The target is an OsmC-like protein from Actinomycetota.

Target sequence: MYQVRARSIGGGRAEVAAGTETIAFDASWASEPSGLPGPAELLASAFAACLLKNLERSGQLLPFRYDHAEVDVAARRQDAPPKFVEITWELRLVTDEPQHRVELLDRNLRQFGTVYNTLSAACTIEGRILTTPTSATS

Starting binder sequence: MTAEELRAFVFKVFPMIMAKLDELYNMGIPRKQKIAVAFYDIVSAIAYNYSQADPDDEAEHDKIRDESLALLEEAKRELQ

This is the structural model for those sequences.
Amino acid sequence: MYQVRARSIGGGRAEVAAGTETIAFDASWASEPSGLPGPAELLASAFAACLLKNLERSGQLLPFRYDHAEVDVAARRQDAPPKFVEITWELRLVTDEPQHRVELLDRNLRQFGTVYNTLSAACTIEGRILTTPTSATS
Amino acid sequence: MTAEELRAFVFKVFPMIMAKLDELYNMGIPRKQKIAVAFYDIVSAIAYNYSQADPDDEAEHDKIRDESLALLEEAKRELQ
């Protein structure tokens, strides 16, 4: 069971206790940007965390070695009814793993991700892994 | 074999199996590469299932073992 607690803290701001951390977020209905993440950015962040956490698991299990990982996630919504319709992702790895191992990783990230599988039932998910050899990062 | 013993054995041998599949793939023969890819997917699915199992749940480990053997038997038939 996963549980969080969120509370309003005034001025359209809110916070959520998750694990040992507190995450501040925008709970306002203002026309001006607040600088805090809203629900859409929190959803995209959960998806990014899913990819990075499952990458770490695959690193231990396959195994799969990498020196660095970054991921970009974008979520597109529609207005009527309000929902997300598309998530796109790009995972960039610094790794010397051969391409067929990268392809295995890609299949595993798509198949064994709890957040990935949950959101894929509701919207289109498209993405790719890009790699750079460790020698190219000097 | 207890769940703990089975789990320890599986996680010890999975990297060895994956390394052997790399050797098969690296022979550069297309039929053998297809076989290696199929077994990469089967072996990684088995490793995932054990990674998610409660280490103390004997019934869950028995179920994973039975399902894994069925997958390997099906793969064996498809390679004939």

Nothing here has been assayed: every structure and every effect on binding is a model's prediction.

## Y40M

The complex bearing Y40M is predicted to be tighter than the starting one. Tyr40, on binder helix 2, hydrogen-bonds to the target's His100 and lies against His100, Arg101 and Leu104. Methionine gives up the hydrogen bond and the Arg101 contact but keeps the rest, suggesting that a flexible nonpolar chain fits here better than a rigid ring. This variant becomes the parent, the design on which further swaps are made.

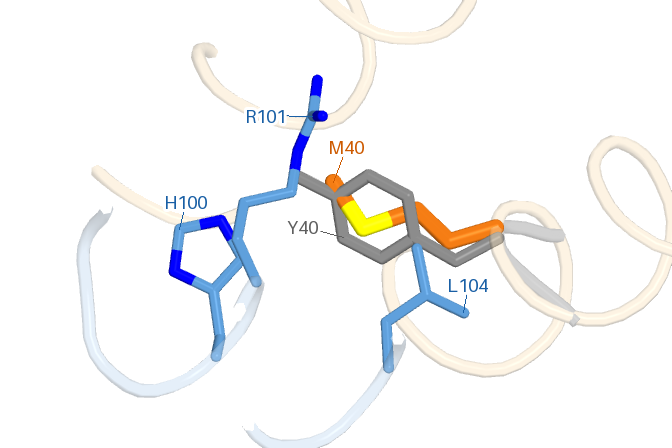
Y40M, with the old side chain in gray, the new one in orange, and the target's His100, Arg101 and Leu104 in blue. The close-ups each come from a single predicted structure, whose polar contacts are dashed; a bond that most other predictions lack is treated as absent in the text.

## F11K and N49A

The F11K/N49A variant is predicted to bind far worse than the parent. Phe11, on binder helix 1, rests on the target's Leu61, while Asn49 on helix 2 has no lasting target contact. The variant cannot be placed reliably. A charge beside leucine is a plausible cost, though the swaps cannot be judged separately.

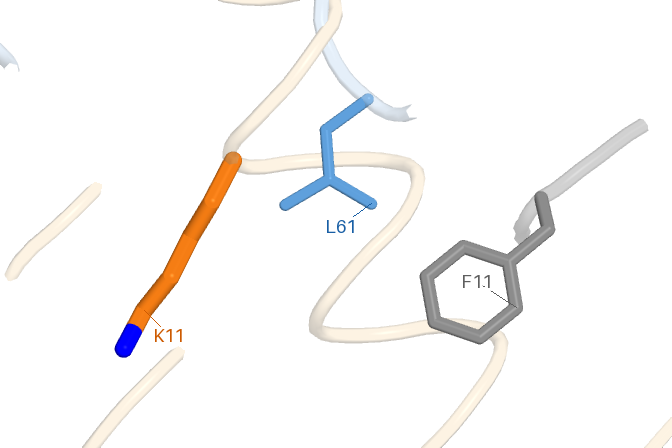
F11K overlaid on the parent's pose, beside the target's Leu61.

## D22K and Y48F

The computed effect of D22K with Y48F on binding is strongly negative. Asp22, on binder helix 1, hydrogen-bonds to the target's His100 and forms a salt bridge with Arg101. Tyr48, on helix 2, lies against the target's Arg57 and Phe112. No dependable pose emerges, but putting a positive charge near Arg101 seems more disruptive than removing the tyrosine hydroxyl.

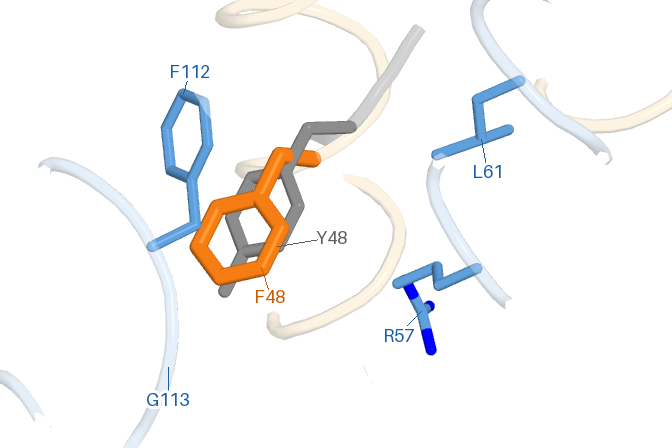
Y48F with the target's Arg57, Leu61 and Phe112.

## Y25Q

Y25Q is classed by the model as strongly affinity-reducing. Tyr25, on binder helix 1, leans on the target's His100, and so does glutamine, so the contacts alone do not explain the loss. An aromatic face may suit the histidine ring better than a flexible amide does.

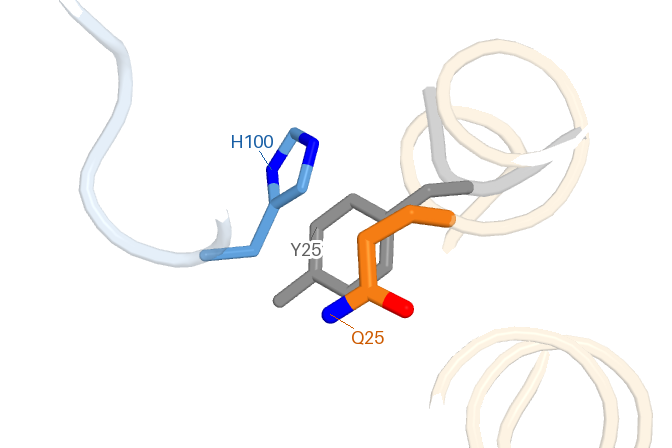
Y25Q beside the target's His100.

## M27Q and M40Y

With M27Q and M40Y introduced, predicted affinity falls sharply. Position 27, on binder helix 1, has no steady hold on the target with either residue. Restored Tyr40 regains its hydrogen bond to the target's His100, and the binder's Phe14 now meets the target's Leu61 and Leu62, so added contacts are no assurance of improvement. The result agrees with the earlier preference for Met40, although M27Q may also contribute.

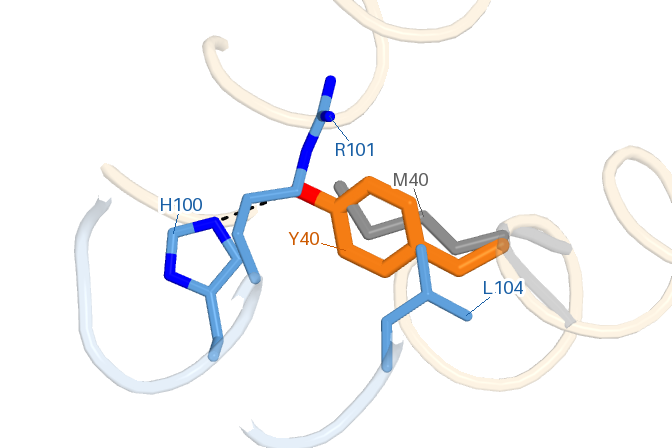
M40Y among the target's His100, Arg101 and Leu104.

## P15K and Y25L

The complex bearing P15K and Y25L is expected to be much looser than the parent's. On binder helix 1, Pro15 grazes the target's Leu62 and Pro63, while Tyr25 meets its His100. The variant's placement is uncertain. The loss fits a preference for an aromatic ring at 25, but replacing proline could also reshape the helix.

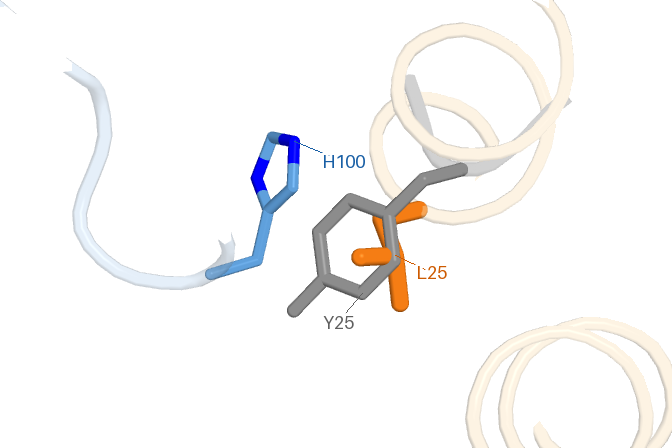
Y25L next to the target's His100.

## D41L and A47V

The D41L/A47V variant is modelled as binding far worse. On binder helix 2, Asp41 sits against the target's Arg107 and forms a salt bridge with it, while Ala47 just reaches the target's Leu61. There is no trustworthy new pose. Leucine cannot pair with arginine's charge, a likely cost, and the bulkier valine may add another.

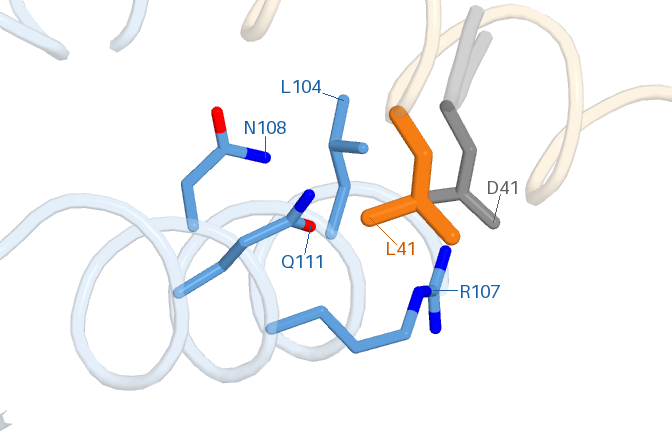
D41L overlaid on the parent's pose, with the target's Leu104, Arg107, Asn108 and Gln111.

## M18K and Y48Q

The prediction classes M18K with Y48Q as strongly affinity-reducing. Met18, on binder helix 1, nestles against the target's Leu62 and Arg101; lysine keeps Leu62 and hydrogen-bonds to the backbone of Leu61. The binder's Gln48 hydrogen-bonds to the target's Arg57, Ser58 and Asn108 and lies against Leu61 and Phe112. The binder's Gln52 also reaches Arg57. Polar groups must shed water to enter an interface, and the new bonds may not repay that cost and the loss of methionine and aromatic packing.

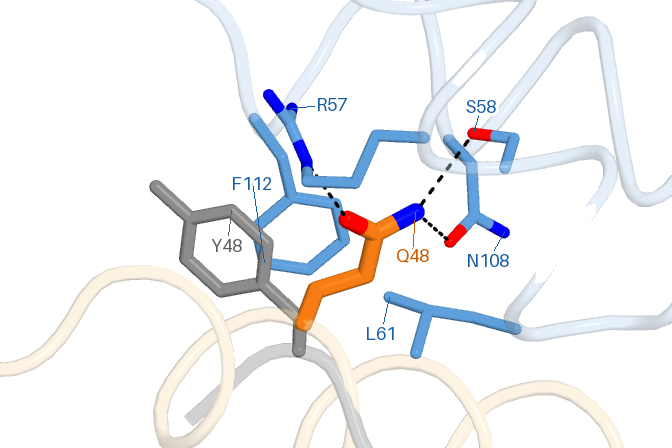
Y48Q with the target's Arg57, Ser58, Leu61, Asn108 and Phe112.

## F11A and D22Y

The predicted effect of F11A with D22Y is strongly negative. Alanine removes the binder ring that covers the target's Leu61, and tyrosine removes the charge that pairs with its Arg101. Either could account for the loss, and no reliable pose is available to help distinguish them.

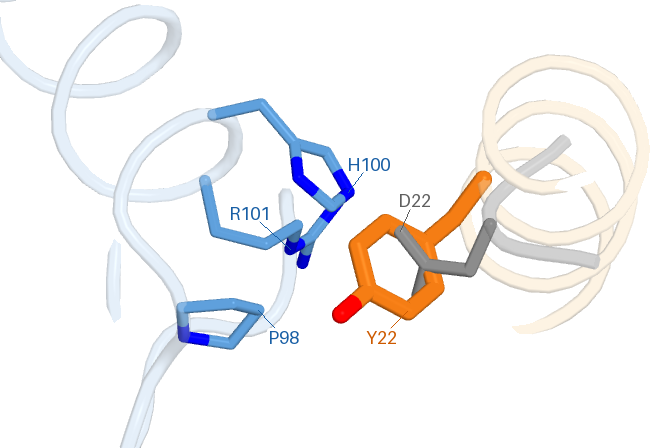
D22Y near the target's Pro98, His100 and Arg101.

## F11L

With F11L introduced, computed affinity falls. The binder's Phe11 packs against the target's Leu61, whereas leucine only brushes it. This single swap suggests that nonpolar character is insufficient at position 11 and that the reach and breadth of the ring matter.

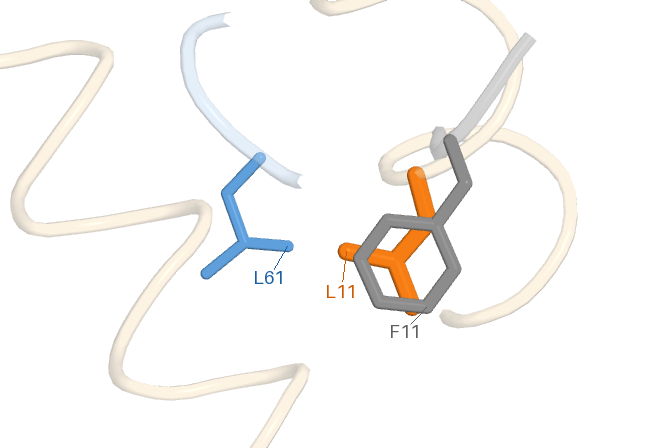
F11L beside the target's Leu61.

## A38E and S44G

The complex bearing A38E and S44G is predicted to be tighter than the parent's. Both sites lie on binder helix 2, and position 38 has no persistent target contact before or after. Ser44 hydrogen-bonds to the target's Asn108; glycine loses that bond and only skims Leu62, Asn108 and Phe112.

Contacts also shift elsewhere. The binder's Phe11 gains the target's Gln60, and the binder's Phe14 and Tyr50 settle on the target's Leu61 as its own Ser51 leaves that residue. Removing the side chain at 44 may let the helices seat better, though a contribution from Glu38 cannot be excluded. Both swaps join Met40 in the new parent.

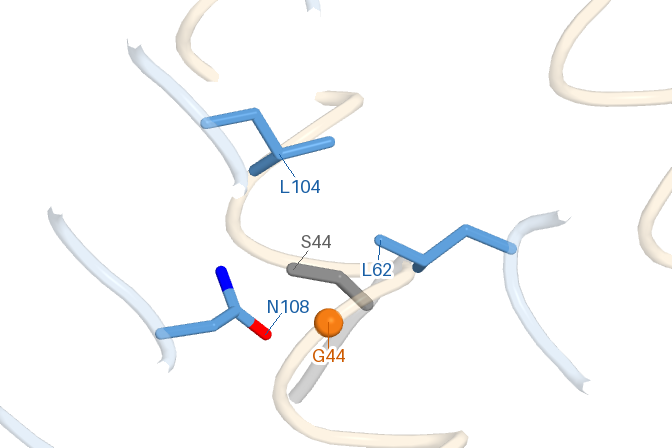
S44G with the target's Leu62, Leu104 and Asn108.

## A45V and L72I

The A45V/L72I variant is expected to bind about as well as the parent. Ala45, on binder helix 2, lightly touches the target's Phe112, and valine adds only a glancing contact with Gln111. Position 72, on binder helix 3, makes no steady target contact. These modest changes appear tolerated, but neither is kept.

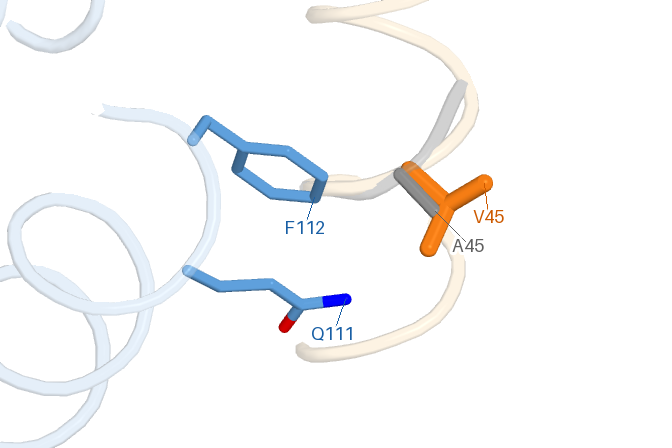
A45V near the target's Gln111 and Phe112.

## D22V and G44H

The modelled effect of D22V with G44H is strongly negative. Valine cannot reproduce the polar bonds from the binder's Asp22 to the target's His100 and Arg101. Histidine adds a ring where the binder's Gly44 already approaches the target's Leu62, Asn108 and Phe112. Lost charge pairing and crowding are both plausible, but the pose is too uncertain to show either.

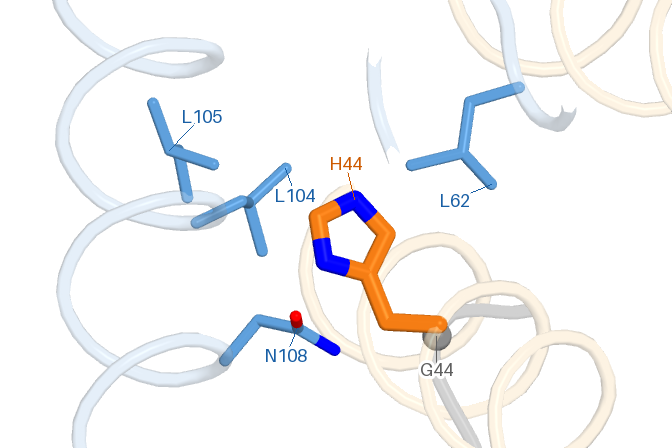
G44H among the target's Leu62, Leu104, Leu105 and Asn108.

## F14L and Y50R

F14L with Y50R is predicted to be strongly affinity-reducing. Phe14 on binder helix 1 and Tyr50 on helix 2 both press on the target's Leu61. Leu14 keeps that contact, but Arg50 finds no steady partner. The binder's Tyr48 and Ser51 also lose the target's Arg57, while Met18 gains the target's Leu104. Thinning the aromatic cover of Leu61 may unsettle the neighboring packing.

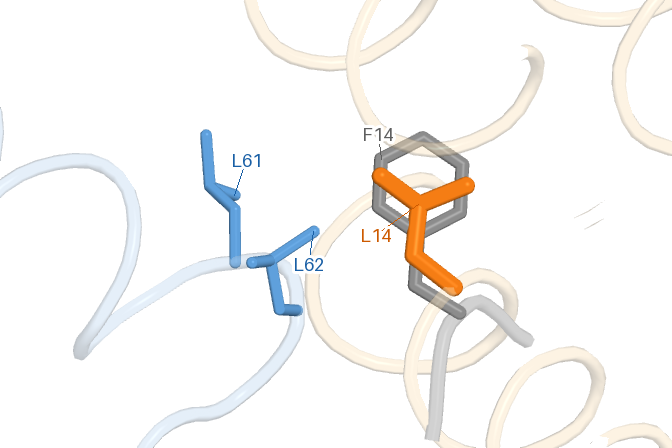
F14L beside the target's Leu61 and Leu62.

## G44I and A45Y

With G44I and A45Y introduced, expected affinity drops steeply. Light touches become full contacts: the binder's Ile44 meets the target's Leu62 and Leu104, and Tyr45 meets the target's Phe112. Farther along binder helix 2, however, Ala47 and Tyr50 lose the target's Leu61, and Ser51 loses its Arg57. The added bulk may prop the helix away from the surface.

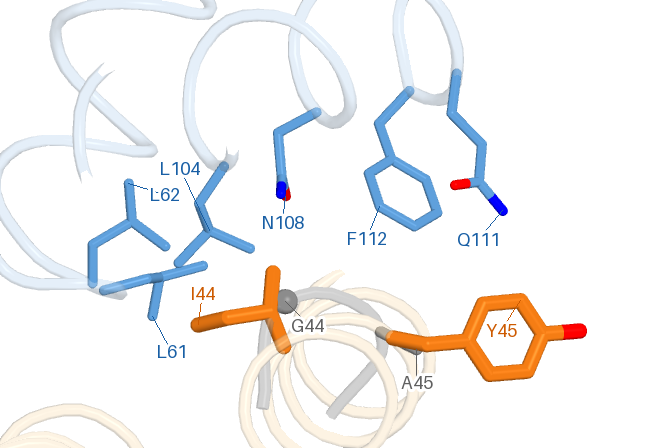
G44I and A45Y with the target's Leu61, Leu62, Leu104, Asn108, Gln111 and Phe112.

## Y48I and Y50A

The complex bearing Y48I and Y50A is computed to be looser than the parent's. The binder's Ile48 retains tyrosine's contacts with the target's Arg57 and Phe112. Its Ala50 no longer holds the target's Leu61, and its Ser51 parts from Arg57. The contacts point toward the missing ring at 50, although isoleucine may also fit less well.

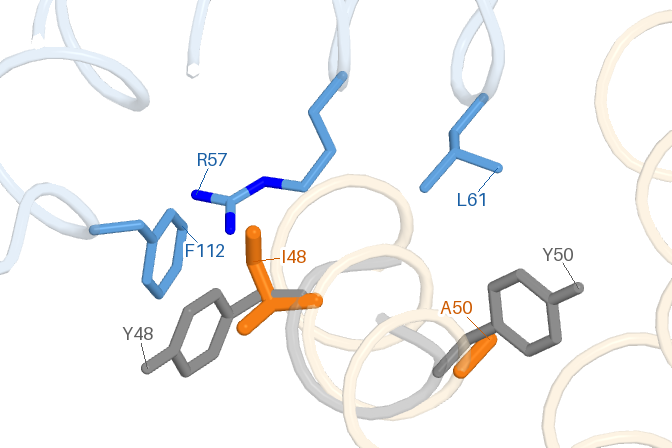
Y48I and Y50A with the target's Arg57, Leu61 and Phe112.

## I29S and I42K

The I29S/I42K variant is predicted to bind about as well as the parent. Position 29 is in a binder loop and position 42 is on helix 2. Neither engages the target steadily before or after, which probably explains why such large chemical changes matter little. The parent is retained.

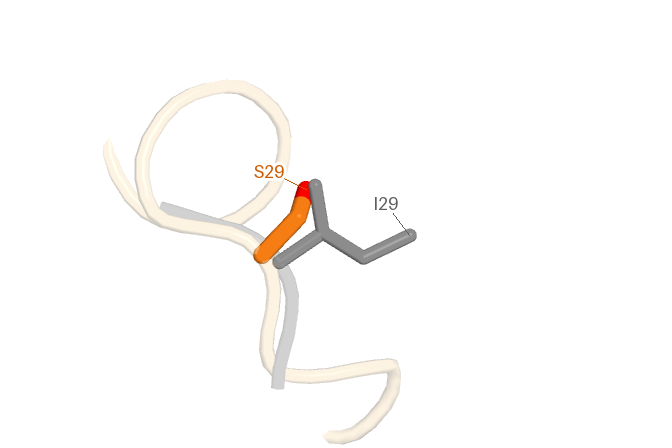
I29S, with no target residue near enough to be drawn.

## D41Q

The predicted effect of D41Q on binding is strongly negative. Glutamine remains polar but is longer and lacks the charge with which the binder's Asp41 pairs with the target's Arg107. Although the variant has no well-defined pose, this lone swap isolates position 41 and suggests that a neutral amide cannot stand in for the salt bridge.

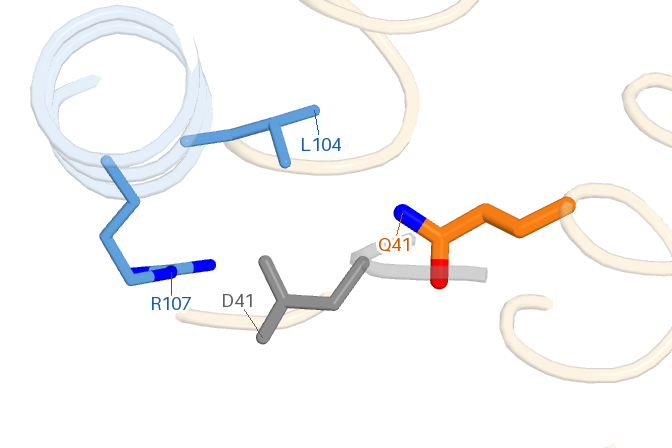
D41Q overlaid on the parent's pose, beside the target's Leu104 and Arg107.

## What the predictions favor

The best design carries A38E, Y40M and S44G. It is predicted to bind far better than the starting binder, and its interface is modelled with confidence.

Final sequence: MTAEELRAFVFKVFPMIMAKLDELYNMGIPRKQKIAVEFMDIVGAIAYNYSQADPDDEAEHDKIRDESLALLEEAKRELQ

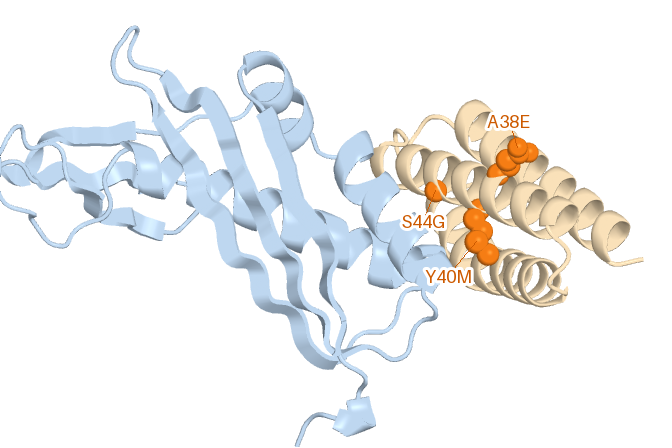
The whole final complex, with the target in pale blue, the binder in pale orange, and the side chains that differ from the start as orange spheres.

The predictions favor acidic binder residues opposite the target's arginines: Asp41 for Arg107, and Asp22 for Arg101 and neighboring His100. The case for Asp41 is more direct, since Asp22 is only ever changed alongside another residue.

They also favor aromatic and nonpolar packing. The binder's Phe11, Phe14 and Tyr50 gather around the target's Leu61, its Tyr25 meets the target's His100, and its Tyr48 spans the target's Arg57 and Phe112. Single swaps support Phe11 and Tyr25, while the other rings and Met18 rest on paired swaps. At binder position 40, against the target's His100 and Leu104, methionine is preferred to tyrosine.

Small residues appear best in the middle of binder helix 2, with glycine at 44, adopted together with Glu38, and alanine or valine at 45. The predictions argue against adding large side chains there, removing either salt-bridging aspartate, or trading nonpolar packing for polar groups, even when those groups make new hydrogen bonds.